# Substitutions at a nanobody interface with a thermonuclease family protein

The starting design is a 116-residue nanobody (VHH) that sits against helices and adjoining loops of a thermonuclease family protein from Roseobacteraceae, possibly one domain of the full protein.

Target sequence: MVDGDTLWLGRIKVRLNGIDAPERGQPRFAAATRALRDVTRGQVVTRRLNGEKSYDRYIGSCFVGSVDVAAFVIASGNALDCARYSGGRYRSLETQEARRYITQAPYC

Starting nanobody: QVQLVESGGGLVRTGGSLRLSCAASGSISSPSIAKWYRQAPGLQREWIATIASNGFAGYASSVEGRFTGSRENEETVYLYLNNLEPEDTAVYYCEVYDMRTRRLYWGQGTQVTVSS

The two are predicted to dock like this:
């Protein structure tokens, strides 16, 4: 467990591509972190890494069964689509609650 | 095209319970993300629940602990409303996002009225 858009899978840390979750110290950080933990807890998590790295993290997508974990975190009101990296892939999944409480990172 | 039809709404007293259903008129691909929204008169549409194909669910703080969402399959979604209060009076809508085709489907809504 790391935060709402980054998780440990075994020995690697994976940053979910195209999602913008609250950072530590921002409103709803704990809720977003909990959402990612809850959807992955006790489950087999499949990863699709895109070959990119950002410092100490691999970049990619994670799935529980067929469910895109990033899509669920966004759809449950806990993160925003990060269009620069997603191409808008998750935009229609956003909630008004997330837009109300989350300030999107400037690099999105 | 695929249409969603909500049902199960009605008049209920404070403290009562209802089960809402949402049924698709055709096939929806797997996986999909289902959501419930509500809209009270004069207010903005409010997201209340999200249920993934595998049954994982998240809730708005206003309903957490009282409402439970579930799915039978890609085409059938439920929302159990418990311990209802007058403030829960609204038209309830379901929405399903087909993640494979990127199509978004809405229903026409079902009225829930909670009396004192």
């Amino acid at each position: 467990m790391v935060d709402g858009d980054t998780l440990w899978l075994g020995r690697i840390k994976v940053r979910l591509n195209g999602i913008d979750a609250p950072e530590r110290g921002q409103p709803r950080f704990a809720a977003a972190t909990r959402a990612l933990r809850d959807v992955t807890r006790g489950q087999v998590v499949t990863r699709r890494l895109n070959g990119e790295k950002s410092y100490d993290r691999y970049i990619g997508s994670c799935f529980v069964g067929s469910v895109d974990v990033a899509a669920f975190v966004i759809a449950s009101g806990n993160a925003l689509d990060c269009a620069r990296y997603s191409g808008g892939r998750y935009r229609s999944l956003e909630t008004q609650e997330a837009r109300r409480y989350i300030t999107q990172a400037p690099y999105c | 095209q695929v249409q969603l039809v909500e049902s199960g709404g009605g008049l209920v007293r404070t403290g009562g319970s209802l089960r809402l259903s949402c049924a698709a008129s055709g096939s929806i691909s797997s996986p999909s993300i289902a959501k419930w929204y509500r809209q009270a008169p004069g207010l903005q549409r409010e997201w209340i629940a999200t249920i993934a194909s595998n049954g994982f669910a998240g809730y708005a703080s206003s309903v957490e602990g009282r409402f439970t969402g579930s799915r039978e399959n890609e085409e059938t979604v439920y929302l159990y409303l418990n311990n209802l209060e007058p403030e829960d009076t609204a038209v309830y809508y379901c929405e399903v996002y087909d993640m494979r085709t990127r199509r978004l489907y809405w229903g026409q809504g079902t009225q829930v009225t909670v009396s004192s």

All structures and effects on binding are judged from computed models, and none is measured. Numbering is sequential along each chain and follows no antibody scheme.

In CDR1, binder P31 rests on target S66, while I33 and K35 lie against target A75 and L93. CDR2 residues T50, A52, N54 and F56 cover the surface around target V67 and F72. Framework W47 meets target S76, T95 and E97, and CDR3 residues Y97 and M99 touch target L93 and A71, respectively. Binder K35 and T50 also hydrogen bond to the target backbone. Each step modifies the reference, meaning the best design so far, and substitutions always refer to the binder.

## 1. N54->D/R102->Y

This pair is predicted to destabilize the complex strongly. In the reference, N54 rests on target V67 and R102 grazes target R89, but the variant cannot be placed reliably. A carboxylate beside a nonpolar valine may be costly to desolvate, although the tyrosine's effect cannot be separated out.

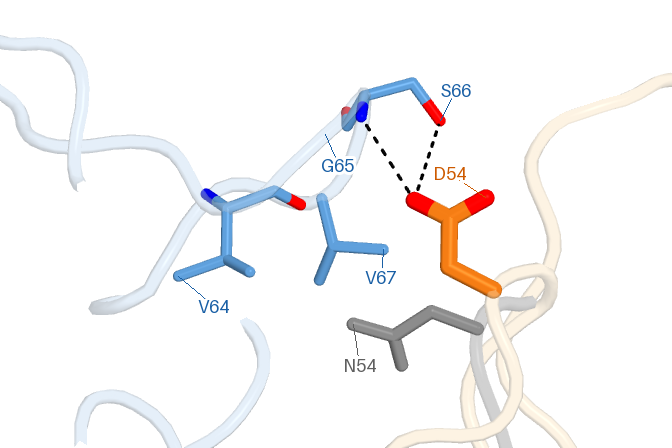
N54->D beside target V64, S66 and V67, with the old side chain in gray, the new one in orange and target residues in blue. The close-ups each come from a single predicted structure, whose polar contacts are dashed; the text counts only contacts that most of the models share.

## 2. K35->Y/Y97->I

A large destabilization is predicted. Both original side chains lie against target L93, and K35 also hydrogen bonds to its backbone. No dependable binding geometry emerges for the variant. A rigid tyrosine may be unable to reproduce the lysine's bond, and isoleucine may cover the leucine less well than an aromatic ring.

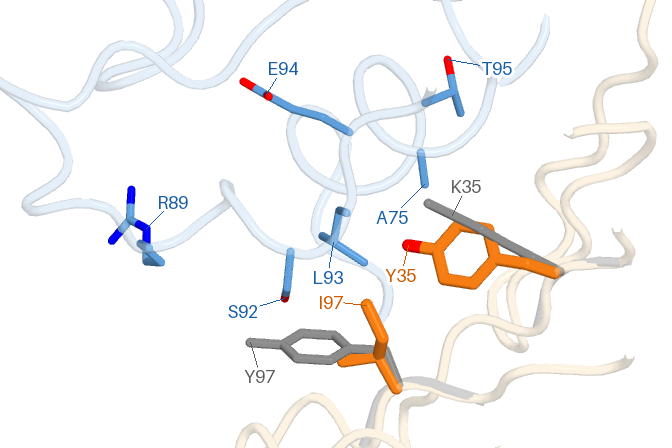
K35->Y/Y97->I, overlaid on the reference pose, near target A75, S92 and L93.

## 3. F56->L

Leucine is predicted to stabilize the complex, and the variant becomes the reference. In CDR2, F56 spans target V39, Q43, V64 and F72, whereas L56 keeps only V39 and F72. Binder W47 also loses target E97, and binder T50 loses target S76. These losses do not explain the gain, though a smaller side chain may fit this site more comfortably.

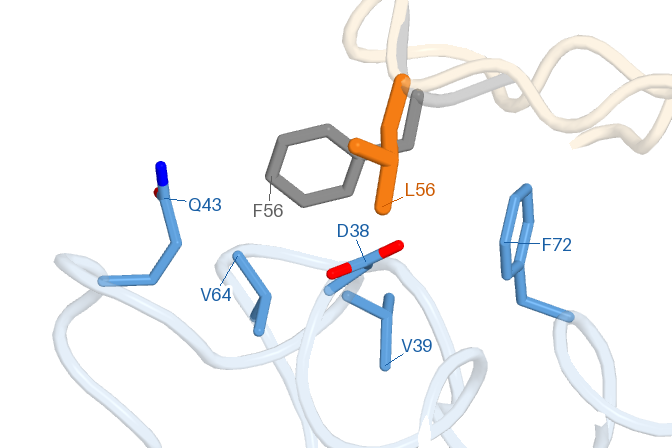
F56->L among target V39, Q43, V64 and F72.

## 4. I33->V/L56->D

Together these substitutions are predicted to destabilize the complex severely. Reference I33 contacts target L93, and L56 contacts target V39 and F72; the variant's placement is uncertain. Aspartate would bring negative charge to a hydrophobic patch next to target D38, a plausible penalty, while the shorter valine could weaken CDR1 packing.

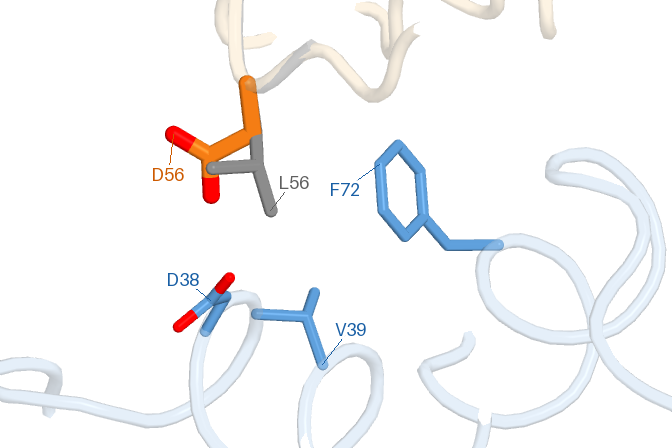
L56->D, overlaid on the reference pose, near target D38, V39 and F72.

## 5. P31->A

The substitution is predicted to stabilize the complex and is carried forward. Proline rests on target S66, which alanine only brushes. Nearby, binder I33 gains contact with target A71 and A75, and binder T50 regains target S76. Releasing the proline's backbone constraint may let CDR1 settle more closely against the helix.

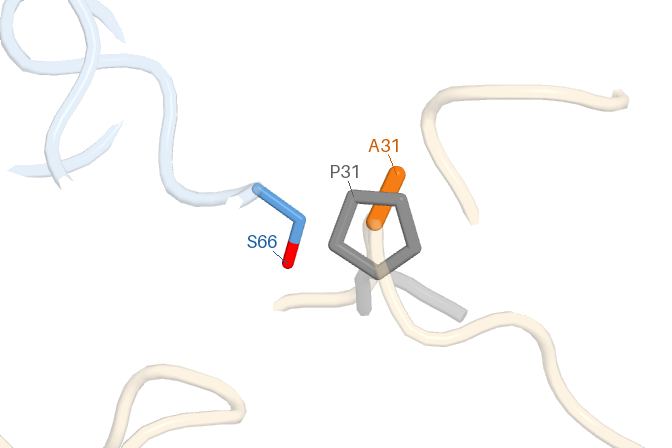
P31->A beside target S66.

## 6. R102->Q

Predicted stability is essentially unchanged, so the reference stays. In CDR3, R102 lies against target R89, while glutamine makes no lasting contact with the target. Either the arginine pairing contributes little, or lost packing is offset by the removal of a like charge.

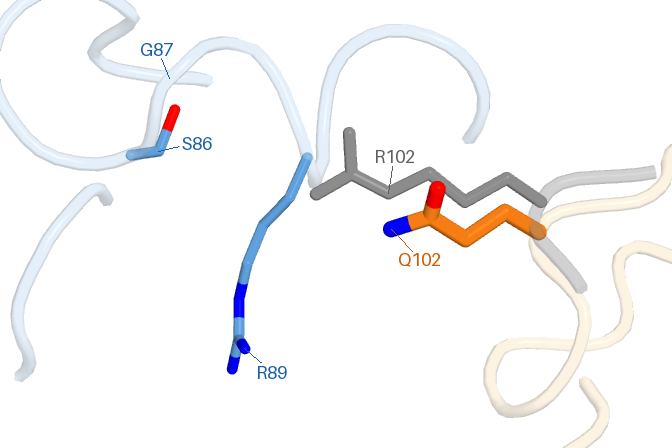
R102->Q near target S86, G87 and R89.

## 7. I33->Y/Y97->M

This combination is predicted to destabilize the complex. Y33 keeps target A71, reaches F72 and hydrogen bonds to the backbone of target D68, but gives up the isoleucine's contacts with target A75 and L93. M97 retains target L93 and loses S92.

Elsewhere, binder K35 loses its packing on target A75, and binder T50 its packing on target F72 and S76. New contacts from binder W47 to target G77 and from the binder S61 backbone to target E97 apparently fail to compensate. The bulkier ring at 33 may disturb the central fit, but neither substitution is tested alone.

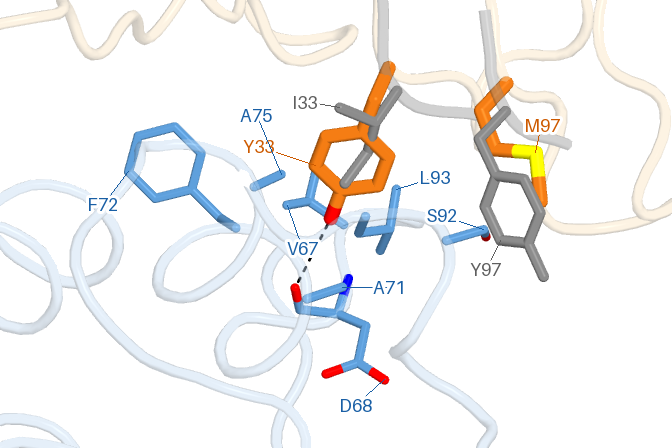
I33->Y/Y97->M among target D68, A71, F72, A75, S92 and L93.

## 8. R103->K

The exchange leaves predicted stability about the same and is not retained. Neither side chain engages the target steadily from this CDR3 position, and the positive charge is conserved. Binder T50 loses contact with target S76 at no evident cost.

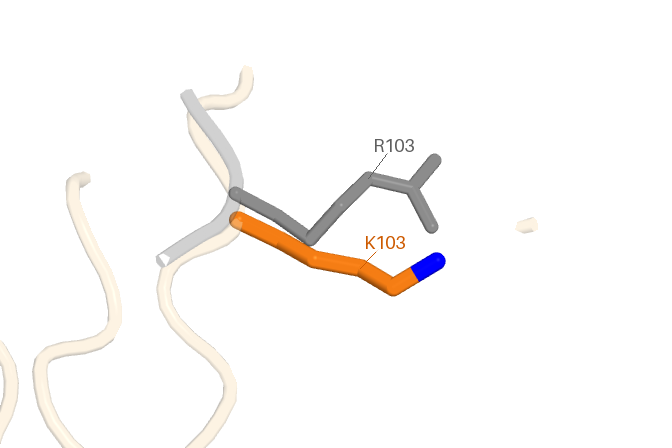
R103->K, with no target residue close enough to be drawn.

## 9. S32->N/L56->T

The pair is predicted to stabilize the complex, and both substitutions enter the reference. T56 preserves the leucine's contacts with target V39 and F72 and adds target D38. With a methyl and a hydroxyl group, threonine may suit this boundary between nonpolar and acidic surface. Position 32 has no persistent target contact before or after, but could contribute through the shape of CDR1.

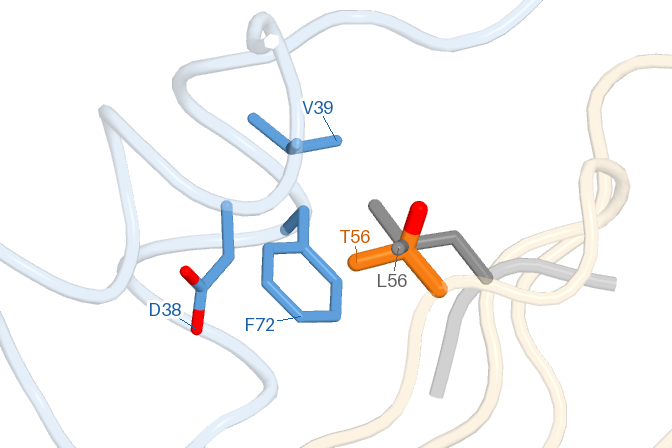
L56->T beside target D38, V39 and F72.

## 10. S30->V/I33->K

These CDR1 substitutions are predicted to destabilize the complex sharply. In the reference, the S30 backbone hydrogen bonds to target S66, and I33 sits among target A71, A75 and L93. The variant has no trustworthy docked arrangement. Burying lysine in that nonpolar cluster is a likely cost, and valine may also alter the loop.

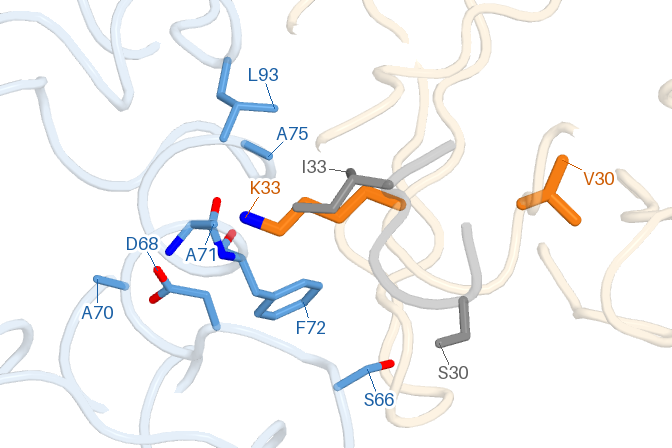
S30->V/I33->K, overlaid on the reference pose, near target S66, A71, A75 and L93.

## 11. G58->P

Proline alone is predicted to destabilize the complex greatly. G58 in CDR2 only skims target F72 and S76, yet replacing it leaves the binding mode unresolved. Such light contacts suggest that glycine matters for its small size or backbone freedom, both of which proline removes.

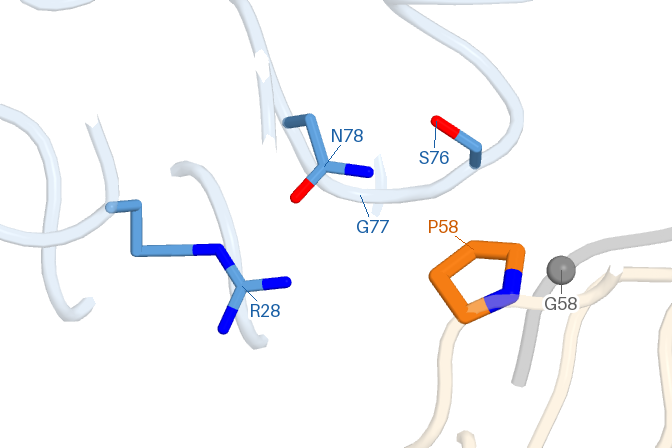
G58->P near target R28, S76, G77 and N78.

## 12. A57->R/G58->R

The prediction is a strongly destabilized complex. Both original residues lightly touch target F72, and G58 also approaches target S76. The variant cannot be positioned with confidence. Adjacent arginines may put too much bulk and charge where CDR2 passes the target helix.

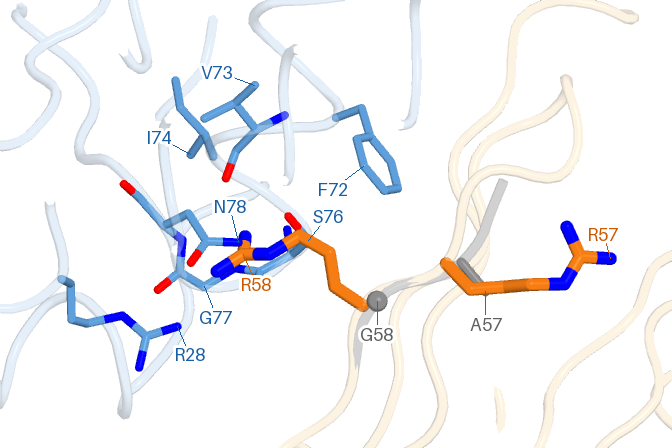
A57->R/G58->R, overlaid on the reference pose, near target R28, F72, S76 and N78.

## 13. A57->T

No appreciable change in stability is predicted, and the reference keeps alanine. Threonine grazes target F72 just as alanine does. The position appears to tolerate a modestly larger, polar side chain without gaining an interaction from it.

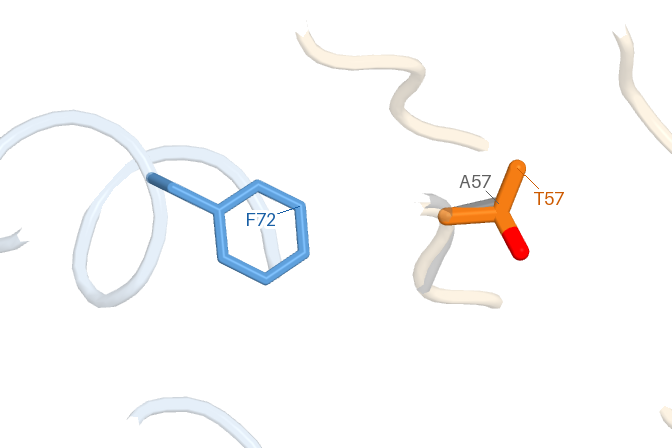
A57->T beside target F72.

## 14. A52->F/G58->L

The two substitutions are predicted to destabilize the complex heavily. A52 fits against target V67 and F72, with G58 at the edge of target F72 and S76. No reliable pose is found for the variant. Although hydrophobic groups suit this surface chemically, larger ones probably crowd the space around target F72.

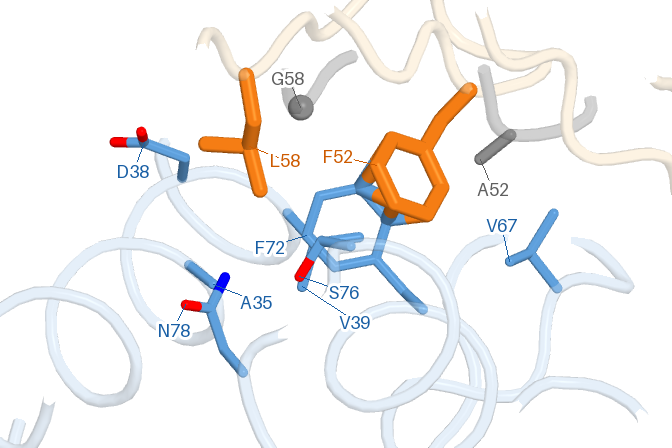
A52->F/G58->L among target V39, V67, F72 and S76.

## 15. S53->N/N54->L

This CDR2 pair is predicted to destabilize the complex. N53 lies against target V67, which serine only brushes, but L54 gives up the asparagine's contact with that valine and merely skims target Q43 and V64. Binder A52 also loses target V67. Binder S30 and A31 gain hydrogen bonds to target S66, yet these seem not to make up for the altered packing around the valine.

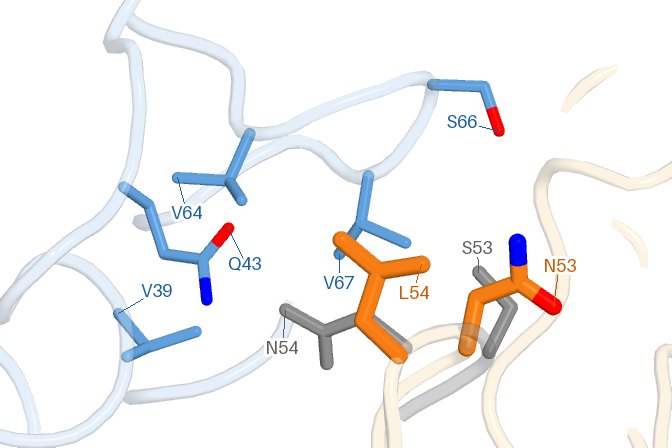
S53->N/N54->L near target Q43, V64, S66 and V67.

## 16. T56->K/Y97->E

Severe destabilization is predicted for this pair. T56 contacts target D38, V39 and F72, and Y97 covers target S92 and L93; the variant's contacts cannot be assigned reliably. Lysine could in principle pair with target D38, but both substitutions put charge against hydrophobic surface, and either could account for the loss.

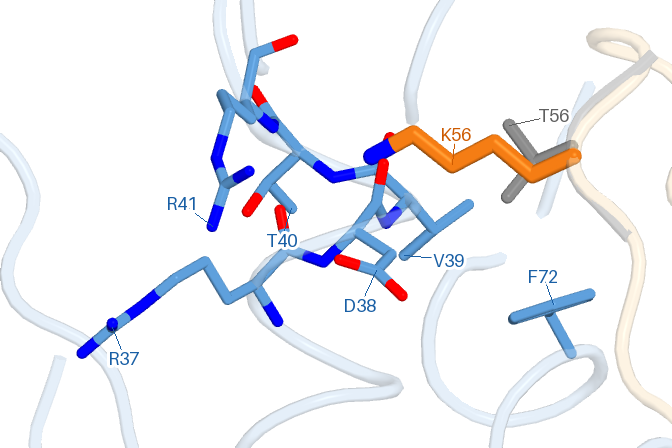
T56->K, overlaid on the reference pose, near target D38, V39 and F72.

## 17. A57->T/Y97->R

The complex is predicted to be greatly destabilized. Reference A57 brushes target F72 and Y97 lies over target S92 and L93, while the variant lacks a well-defined pose. Because A57->T alone is neutral on the same reference, arginine is the likely cause. It may cover the leucine poorly and be repelled by nearby target R89.

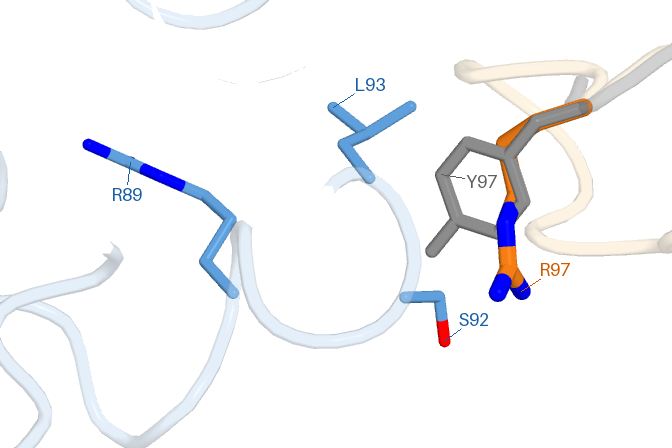
Y97->R, overlaid on the reference pose, near target R89, S92 and L93.

## 18. R102->Q/L104->S

These CDR3 substitutions are predicted to stabilize the complex, and both are kept. R102 holds a positive charge against target R89, whereas neutral Q102 only grazes it. Position 104 makes no sustained target contact in either form. Relief of repulsion may help, but R102->Q alone is neutral on an earlier reference in step 6. The gain may therefore depend on an indirect effect of serine or on the changed background.

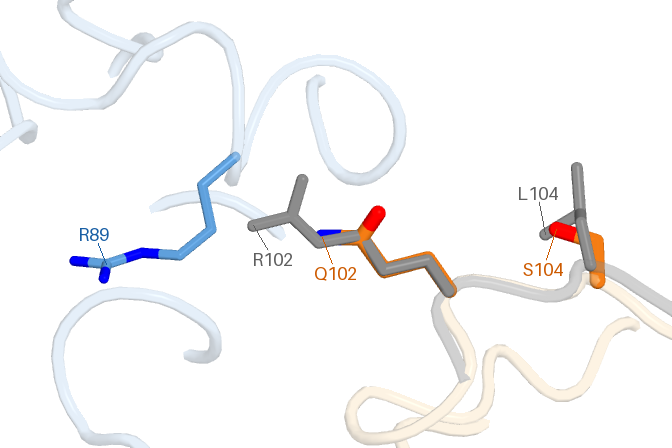
R102->Q/L104->S with target R89.

## 19. G58->R/Y97->P

This variant is predicted to destabilize the complex by a wide margin. Where glycine makes only light contact, R58 forms a salt bridge with target D38, hydrogen bonds to the backbone of target A31 and lies against target A35, F72 and S76. It also approaches the like charge of target R34. P97 keeps target L93 but loses S92.

Other contacts shift: binder N32 gains target S66 and V67, binder I33 trades target L93 for F72, binder S30 loses its bond to target S66, and binder W47 leaves target G77. The added contacts may come at the price of a displaced interface, and proline may distort CDR3.

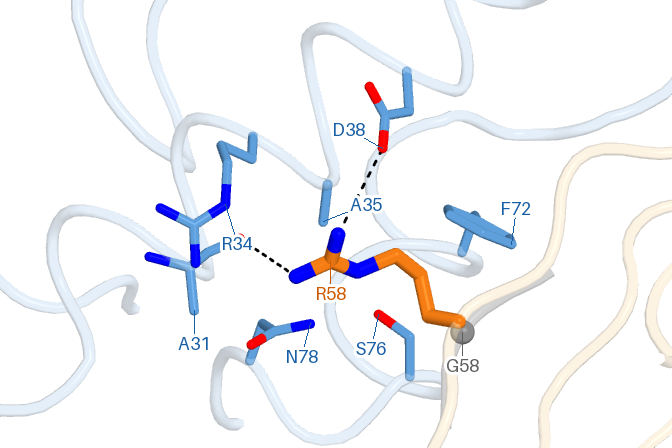
G58->R among target A31, R34, A35, D38, F72 and S76.

## The resulting design and the target's preferences

The best design is the reference from step 18, which carries P31->A/S32->N/F56->T/R102->Q/L104->S relative to the start. Its complex is predicted to be far more stable than the starting one, and its interface is modelled with confidence.

Final nanobody: QVQLVESGGGLVRTGGSLRLSCAASGSISSANIAKWYRQAPGLQREWIATIASNGTAGYASSVEGRFTGSRENEETVYLYLNNLEPEDTAVYYCEVYDMRTQRSYWGQGTQVTVSS

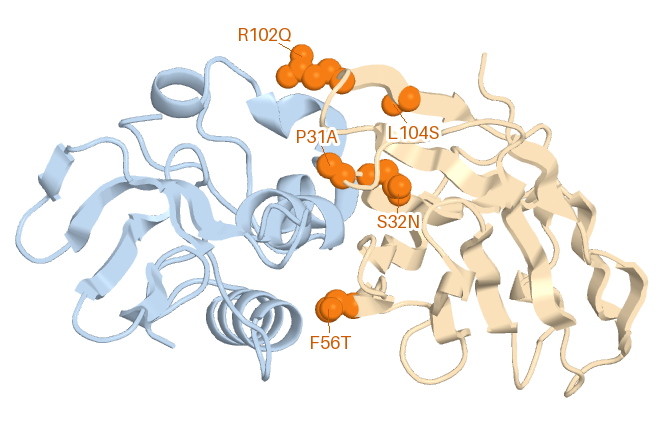
The whole final complex, with the target in pale blue, the binder in pale orange and side chains that differ from the start as orange spheres.

The predictions favor close, largely nonpolar packing over target V67, A71, F72, A75 and L93. On the binder, this means an aliphatic I33, a small A52 and an aromatic Y97, supported by N54 on target V67 and M99 on target A71, Y90 and L93. Binder K35 and T50 supply hydrogen bonds to the backbones of target L93 and A75, and framework W47 extends the interface. W47, T50 and M99 are never varied, and the others change only in pairs, so their individual roles are inferred.

Around this core, the predictions favor alanine over proline at binder position 31, a compact uncharged residue such as threonine at 56, glycine at 58, and glutamine at 102 together with serine at 104. They disfavor variants that bring charge to 33, 54, 56 or 97, bulk to 52 or 58, or proline to 58 or 97. Extra contacts are not expected to help when they displace the packing on the target's hydrophobic center.